The target is a ketoreductase (KR) domain-containing protein from Eurotiomycetidae, and the sequence shown may be just one domain of it.

Target: MGGTEDGRKSVLITGCSPGGIGNSLAREFHRNGLRVFATARDAKTIEDLASIGVETLSLTVDDEKSVRQCFEDIKGKLGEKGLDYLVNNA

Starting minibinder: MSEKLRRLLEGFDRGNLQGIKEIIIPFDDIKDFEEFSEAIKDLADISKEYKGIISITLLISNEEFIEKAKKYLESKGFKTTRSGSILKFRR

A model of the two together, with the target as the first chain:
């Protein structure tokens, strides 16, 4: 798990349900070496992405508690690096 | 659309993460030009409001829409670059 040695640029993608552009972008960014945080309202709906190694999180954009929790989780994973890209798809 | 993006940016600011540098927005689901135009105006405002954002990248397949967005953003003083269906703009 060498997360602290990770030099990859990071991207958060909202709205990654299968069949949509967000799911496709998550796969493409992952294949190109980015650290992808893919989200859906319920992360269990995007286990297809988890199965290939994409990091998945639940995010309901209209729910302030959900947004806060999601960013706290991401901050815990990234530490001081910060998030490089946001794909606003949801 | 801009309301959801503002909520994400506010959550990010309150979380004290290093600033989001680039935002990518797919636009292919918007068919109505008036809706598209309002979204572009809102994004221009967001770019000026959130200083941590370096650039915004728009994915726009409609040729007429992408050219009109480019001209509008340039008229507001933004620097733009276009590559095919990709339009990037910054202050």
């Amino acid at each position: 798990m060498g997360g602290t040695e990770d030099g990859r640029k990071s991207v958060l993608i909202t709205g990654c349900s299968p069949g949509g552009i967000g799911n496709s972008l998550a796969r493409e960014f992952h294949r190109n070496g980015l650290r992808v945080f893919a989200t859906a309202r319920d992360a269990k709906t995007i286990e297809d992405l988890a199965s290939i190694g994409v990091e998945t999180l639940s995010l309901t954009v209209d729910d302030e508690k959900s947004v806060r929790q999601c960013f706290e989780d991401i901050k815990g994973k990234l530490g001081e690096k910060g998030l490089d890209y946001l794909v606003n798809n949801a | 659309m801009s309301e959801k993006l503002r909520r994400l940016l506010e959550g990010f600011d309150r979380g004290n993460l290093q600033g989001i540098k680039e935002i990518i927005i797919p636009f292919d689901d918007i068919k109505d030009f008036e809706e598209f135009s309002e979204a572009i105006k809102d994004l221009a405002d967001i770019s000026k409001e959130y200083k941590g954002i370096i650039s915004i990248t728009l994915l726009i397949s409609n040729e007429e829409f992408i050219e009109k967005a480019k001209k509008y953003l340039e008229s507001k003083g933004f620097k733009t670059t276009r590559s095919g269906s990709i339009l990037k703009f910054r202050r």

Every structure here is predicted, and every outcome is computed from those structures rather than measured.

The binder's first helix rests Leu8 and Phe12 on a hydrophobic patch around target Phe71. A loop then follows target Gly82 to Asp84 and leads into the binder's first strand, where Glu22 and Ile24 form backbone hydrogen bonds along target Asp84, Leu86 and Asn88. This design is the initial running best. Each round edits the running best binder, and only improvements carry forward.

Problem 1. What is the effect of methionine in place of Phe12 in the helix, with tyrosine in place of Pro26 in the strand?

Solution. The pair is predicted to impair binding. Phe12 lies against target Phe71 and Leu83, and Pro26 against target Ile21, Val87 and Asn89. The variant cannot be placed reliably, so its contacts are unknown. Losing the aromatic ring or the compact proline could each be responsible.

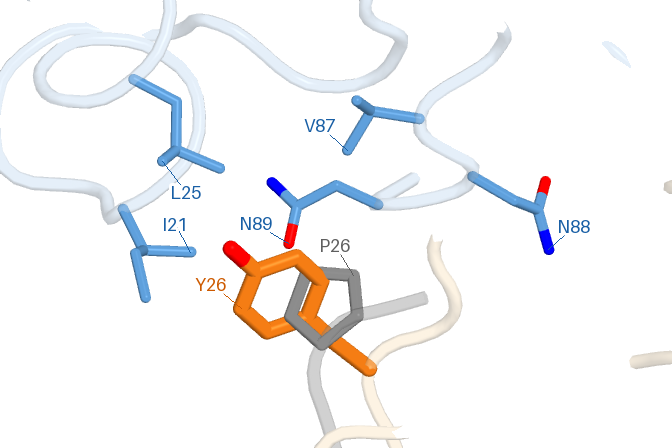
Tyrosine in place of Pro26 near target Ile21, Val87 and Asn89, with the old side chain gray, the new one orange and target residues blue. Only one of the repeated predictions is pictured each time, with dashes for its possible hydrogen bonds; a bond that most other predictions lack is treated as absent in the text.

Problem 2. How does the binder fare with arginine in place of Lys4 in the helix and valine in place of Ile24 in the strand?

Solution. It is inferior by the score. Lys4 contacts target Val61, while Ile24 meets target Phe29 and Val87. The shorter valine may fill that space less well, but the variant's position is uncertain and arginine may share the blame.

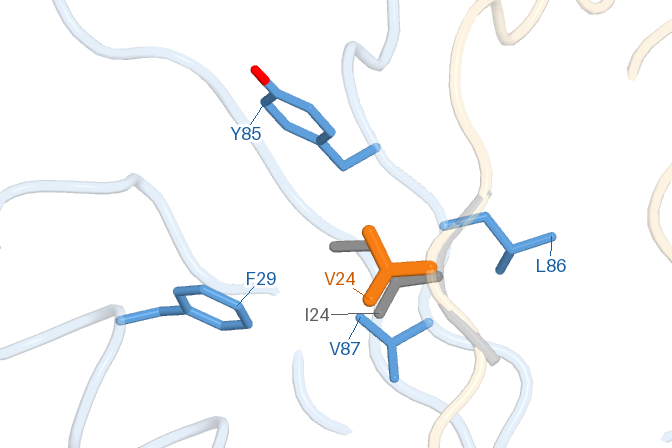
Valine in place of Ile24, near target Phe29 and Val87.

Problem 3. What if valine in place of Ile24 comes with histidine in place of Gln18 in the loop?

Solution. The predicted effect is negative. Gln18 sits against target Gly82, and the variant yields no dependable contacts for comparison. Valine is common to this round and the previous one, which casts suspicion on it without isolating it.

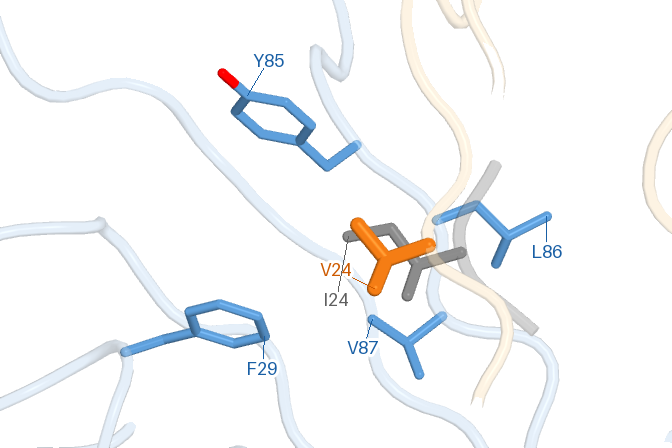
Valine in place of Ile24, with target Phe29, Tyr85, Leu86 and Val87.

Problem 4. What follows from histidine in place of Phe12 and arginine in place of Ile24?

Solution. These edits are predicted to impair binding greatly, and no trustworthy arrangement emerges. Both original residues cover hydrophobic target surface, around Phe71 and Phe29 respectively. Burying a polar ring or a charge there is probably costly.

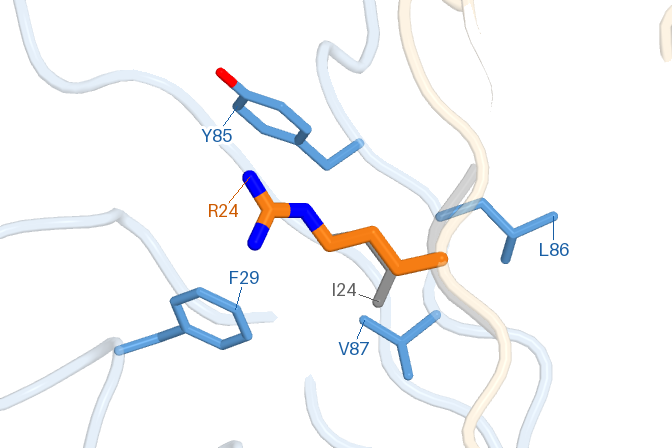
Arginine in place of Ile24, overlaid on the earlier design's pose near target Phe29 and Val87.

Problem 5. How do leucine in place of Lys4 and threonine in place of Ile24 compare with the running best?

Solution. The variant is inferior by the score, and its placement is unresolved. Threonine branches like isoleucine but is smaller and carries a hydroxyl, plausibly a poor match for target Phe29 and Val87. Leucine's own effect beside target Val61 cannot be separated.

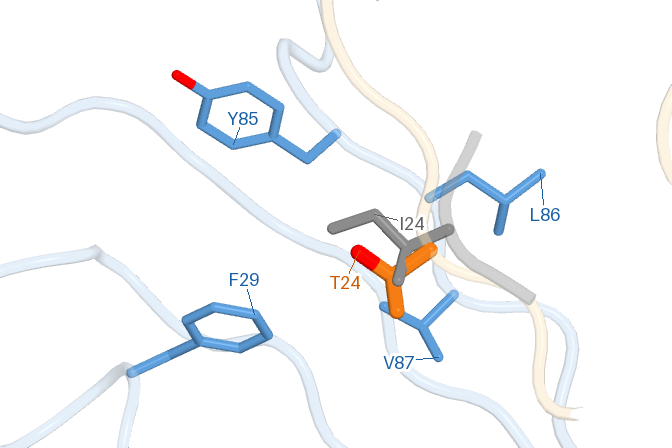
Threonine in place of Ile24, near target Phe29 and Val87.

Problem 6. Within the helix, what do isoleucine in place of Leu5 and serine in place of Leu8 do?

Solution. The predicted effect is strongly negative. Leu5 leans on target Asn88, and Leu8 nestles among target Val61, Val67, Phe71 and Leu86. Small, polar serine would probably leave that patch uncovered, although without a reliable model either edit may contribute.

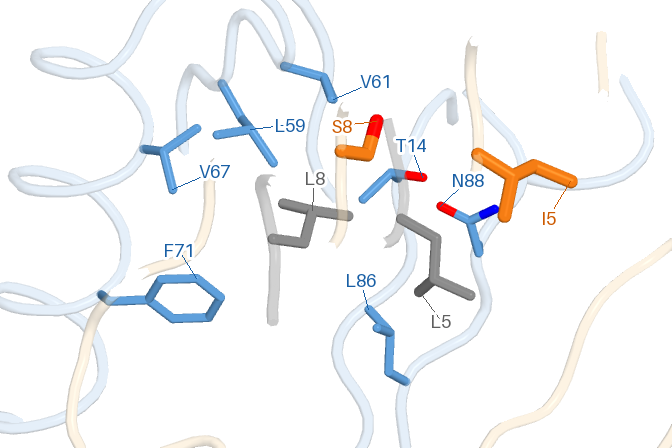
Serine in place of Leu8 and isoleucine in place of Leu5, overlaid on the earlier design's pose near target Val61, Phe71, Leu86 and Asn88.

Problem 7. What happens with valine in place of Ile25 in the strand?

Solution. The edit is predicted to improve binding and enters the running best. Either side chain only grazes target Asn88, so the contacts do not explain the gain.

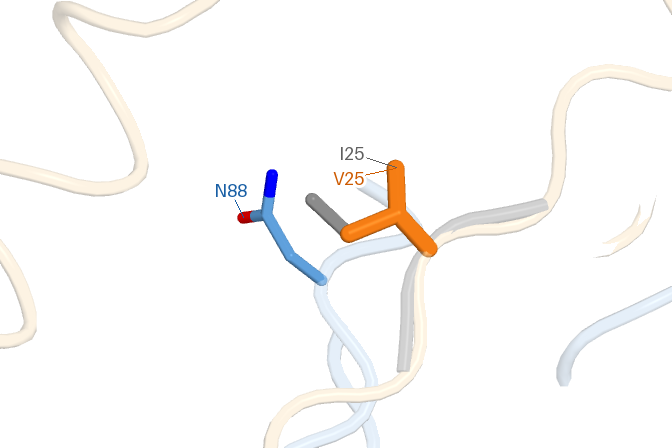
Valine in place of Ile25, beside target Asn88.

Problem 8. What comes of threonine in place of Leu5 and aspartate in place of Gln18?

Solution. The result is inferior by the score. Thr5 loses leucine's contact with target Asn88 and finds no stable substitute, while Asp18 merely brushes target Gly82 and Leu83. Binder Ile20 gains a backbone hydrogen bond with target Leu83, but binder Gly15 loses its bond to target Lys75. The shorter side chains may sacrifice too much packing.

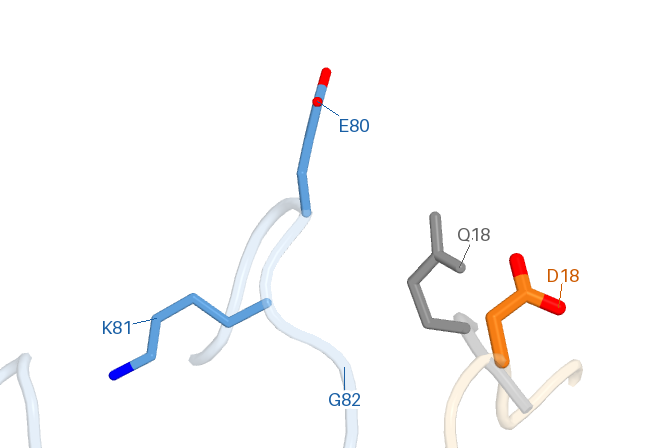
Aspartate in place of Gln18, near target Glu80, Lys81 and Gly82.

Problem 9. How does the design respond to valine in place of Lys4 and valine in place of Gly15, both in the helix?

Solution. The predicted effect is positive, and both edits are kept. Val15 retains the backbone hydrogen bond to target Lys75 and adds contact with target Phe71 and Glu72, where glycine has no side chain to offer. Val4 still meets target Val61 but lacks lysine's hydrogen bond to the backbone of target Ala90. Binder Arg7 also loses its salt bridge with target Asp62. Added nonpolar packing may outweigh these losses, though neither edit is tested alone.

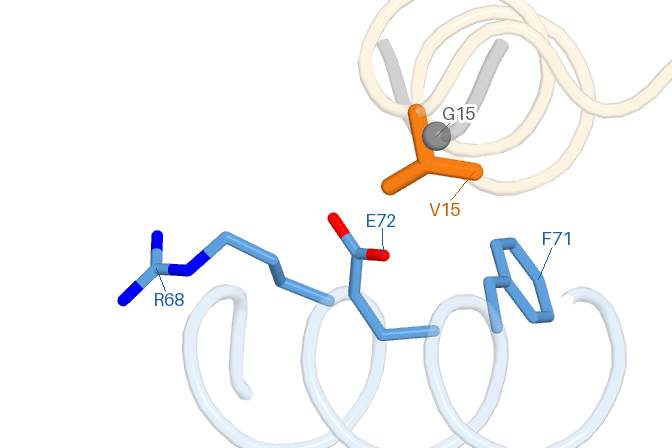
Valine in place of Gly15, near target Arg68, Phe71 and Glu72.

Problem 10. What about tyrosine in place of Leu8 in the helix and isoleucine in place of Glu22 in the strand?

Solution. This variant is far inferior by the score and has no dependable placement. In the running best, Leu8 touches target Phe71 and Leu86, while Glu22 lies against target Tyr85 and pairs with the backbone of target Leu86. Tyrosine may crowd the patch, or isoleucine may disturb the strand.

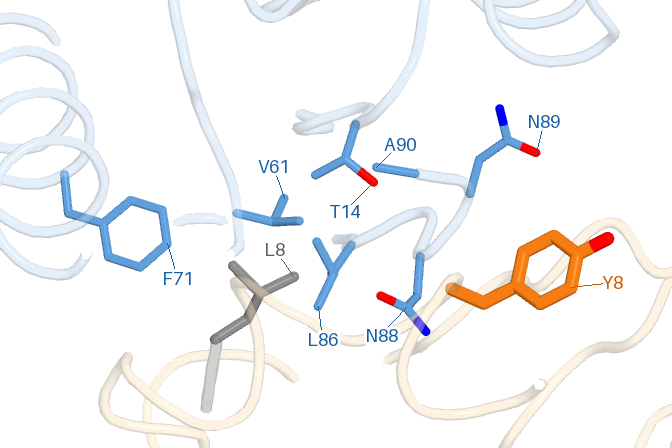
Tyrosine in place of Leu8, overlaid on the earlier design's pose near target Val61, Phe71 and Leu86.

Problem 11. What does isoleucine in place of Val15 do?

Solution. It is predicted to impair binding, so valine stays. Ile15 keeps the contacts with target Phe71 and Glu72 and the hydrogen bond to target Lys75, and also presses against that lysine. The contacts do not account for the decline, though the extra bulk may fit awkwardly.

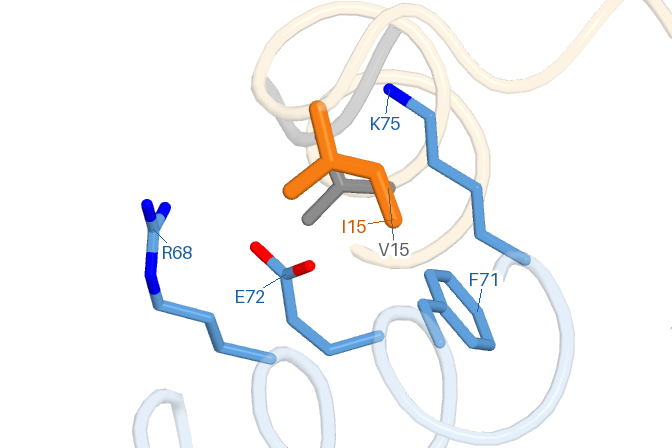
Isoleucine in place of Val15, near target Phe71, Glu72 and Lys75.

Problem 12. How do isoleucine in place of Val4 and, in the loop, glycine in place of Asn16 fare?

Solution. The pair is superior by the score and carries forward. The contacts are unchanged: position 4 meets target Val61 and position 16 skims target Lys75. Isoleucine might cover Val61 better, or glycine might ease the turn out of the helix, but this round cannot distinguish the two.

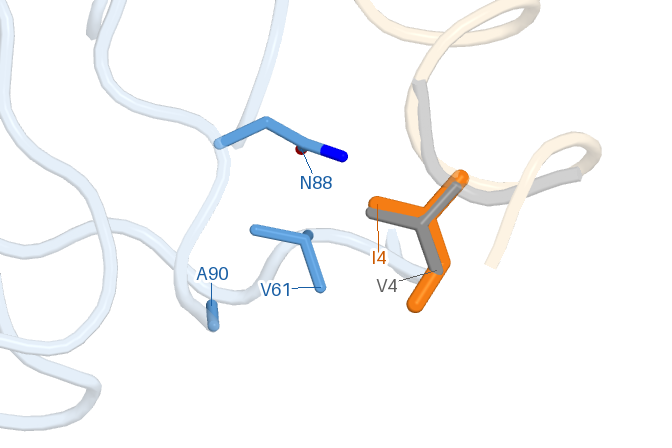
Isoleucine in place of Val4, near target Val61, Asn88 and Ala90.

Problem 13. What results from phenylalanine in place of Leu5 and, in the strand, methionine in place of Ile23?

Solution. The predicted effect is sharply negative. Leu5 contacts target Asn88, whereas Ile23 hardly reaches target Leu86. The new complex is too uncertain to read. The ring may be too bulky, or methionine may unsettle the strand.

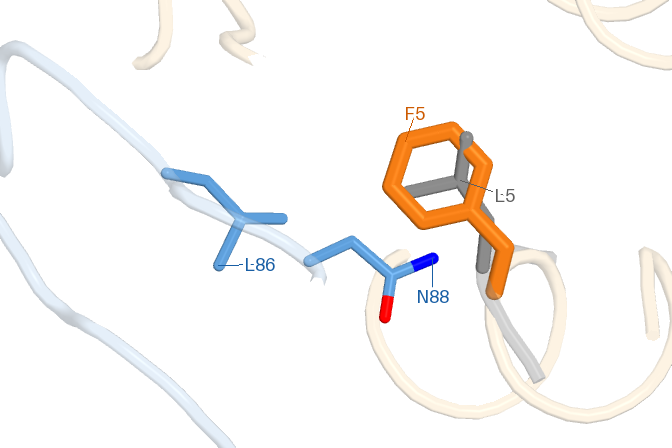
Phenylalanine in place of Leu5, near target Leu86 and Asn88.

Problem 14. What is the effect of leucine in place of Ile24?

Solution. The edit is predicted to impair binding. Leu24 preserves the backbone bonds with target Leu86 and Asn88 and still touches target Val87, but loses target Phe29. Binder Ile23 settles against target Leu86, while binder Asp28 and Leu59 lose target Ile21 and Leu25, respectively. Since leucine and isoleucine are isomers, shape appears to matter here as well as hydrophobicity.

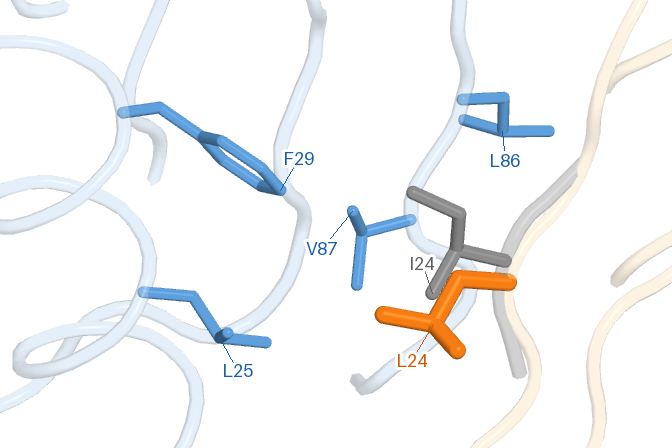
Leucine in place of Ile24, near target Leu25, Phe29 and Val87.

Problem 15. What happens with methionine in place of Gly11 in the helix and threonine in place of Gln18?

Solution. Together they are predicted to improve binding, and they join the running best. Gly11 scarcely reaches target Val67 and Phe71, whereas the long, flexible Met11 lies across both, plus target Glu64 and Arg68. Thr18 turns a glancing contact into a backbone hydrogen bond with target Leu83. Binder Leu17 also reaches target Phe71, and binder Lys21 gains a backbone bond with target Asp84. A filled gap and a better seated loop may both contribute.

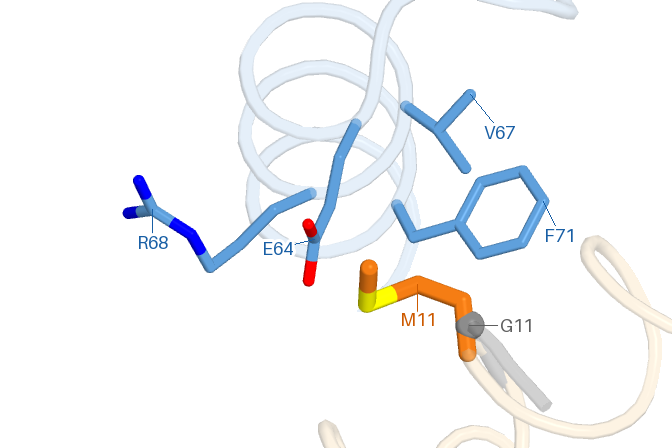
Methionine in place of Gly11, near target Glu64, Val67, Arg68 and Phe71.

Problem 16. How does tryptophan in place of Leu5 fare?

Solution. It is far inferior by the score, so leucine stays. Trp5 keeps target Asn88 and adds target Leu86, which binder Ile20 now contacts too. These gains do not explain the drop; the large ring may strain the surrounding fit.

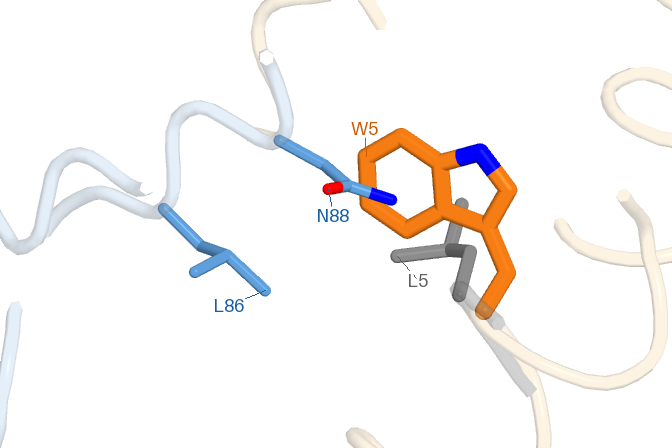
Tryptophan in place of Leu5, near target Leu86 and Asn88.

The overall best comes from round 15. It is far superior to the start by the score, and its interface is predicted with confidence. It carries isoleucine in place of Lys4, methionine in place of Gly11, valine in place of Gly15, glycine in place of Asn16, threonine in place of Gln18 and valine in place of Ile25.

Final design: MSEILRRLLEMFDRVGLTGIKEIIVPFDDIKDFEEFSEAIKDLADISKEYKGIISITLLISNEEFIEKAKKYLESKGFKTTRSGSILKFRR

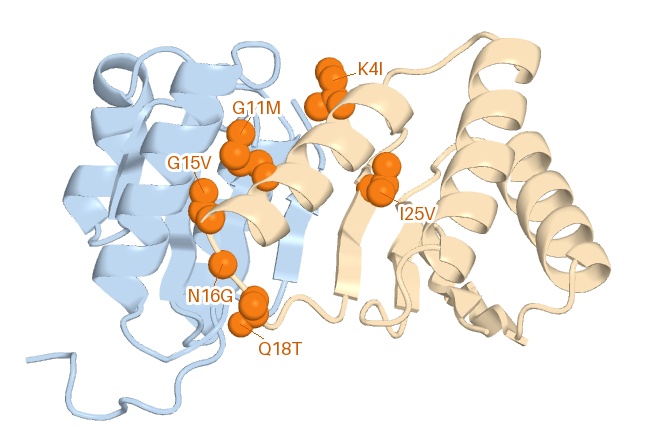
The whole final complex, with the target pale blue, the binder pale orange and side chains that differ from the start as orange spheres.

The predictions favor a binder that covers the patch around target Phe71 with nonpolar side chains: Leu8, Met11, Phe12 and Val15 from the helix, and Leu17 from the loop. At the margins, binder Ile4 meets target Val61, Leu5 meets target Asn88, and Arg14 forms a salt bridge with target Glu64. They also favor backbone pairing from binder Thr18 through Ile24 along target Leu83 to Asn88, with isoleucine at position 24 reaching target Phe29 and compact Pro26 beside target Ile21. Valine is preferred at binder position 25, the only retained edit tested alone.

The predictions disfavor leucine at binder position 24, isoleucine at 15 and tryptophan at 5. Paired edits also warn, less directly, against smaller or polar residues at 24 and against replacing Leu5, Leu8 or Phe12. Added bulk appears most useful where a helix glycine leaves target surface uncovered, and risky where a side chain already fits.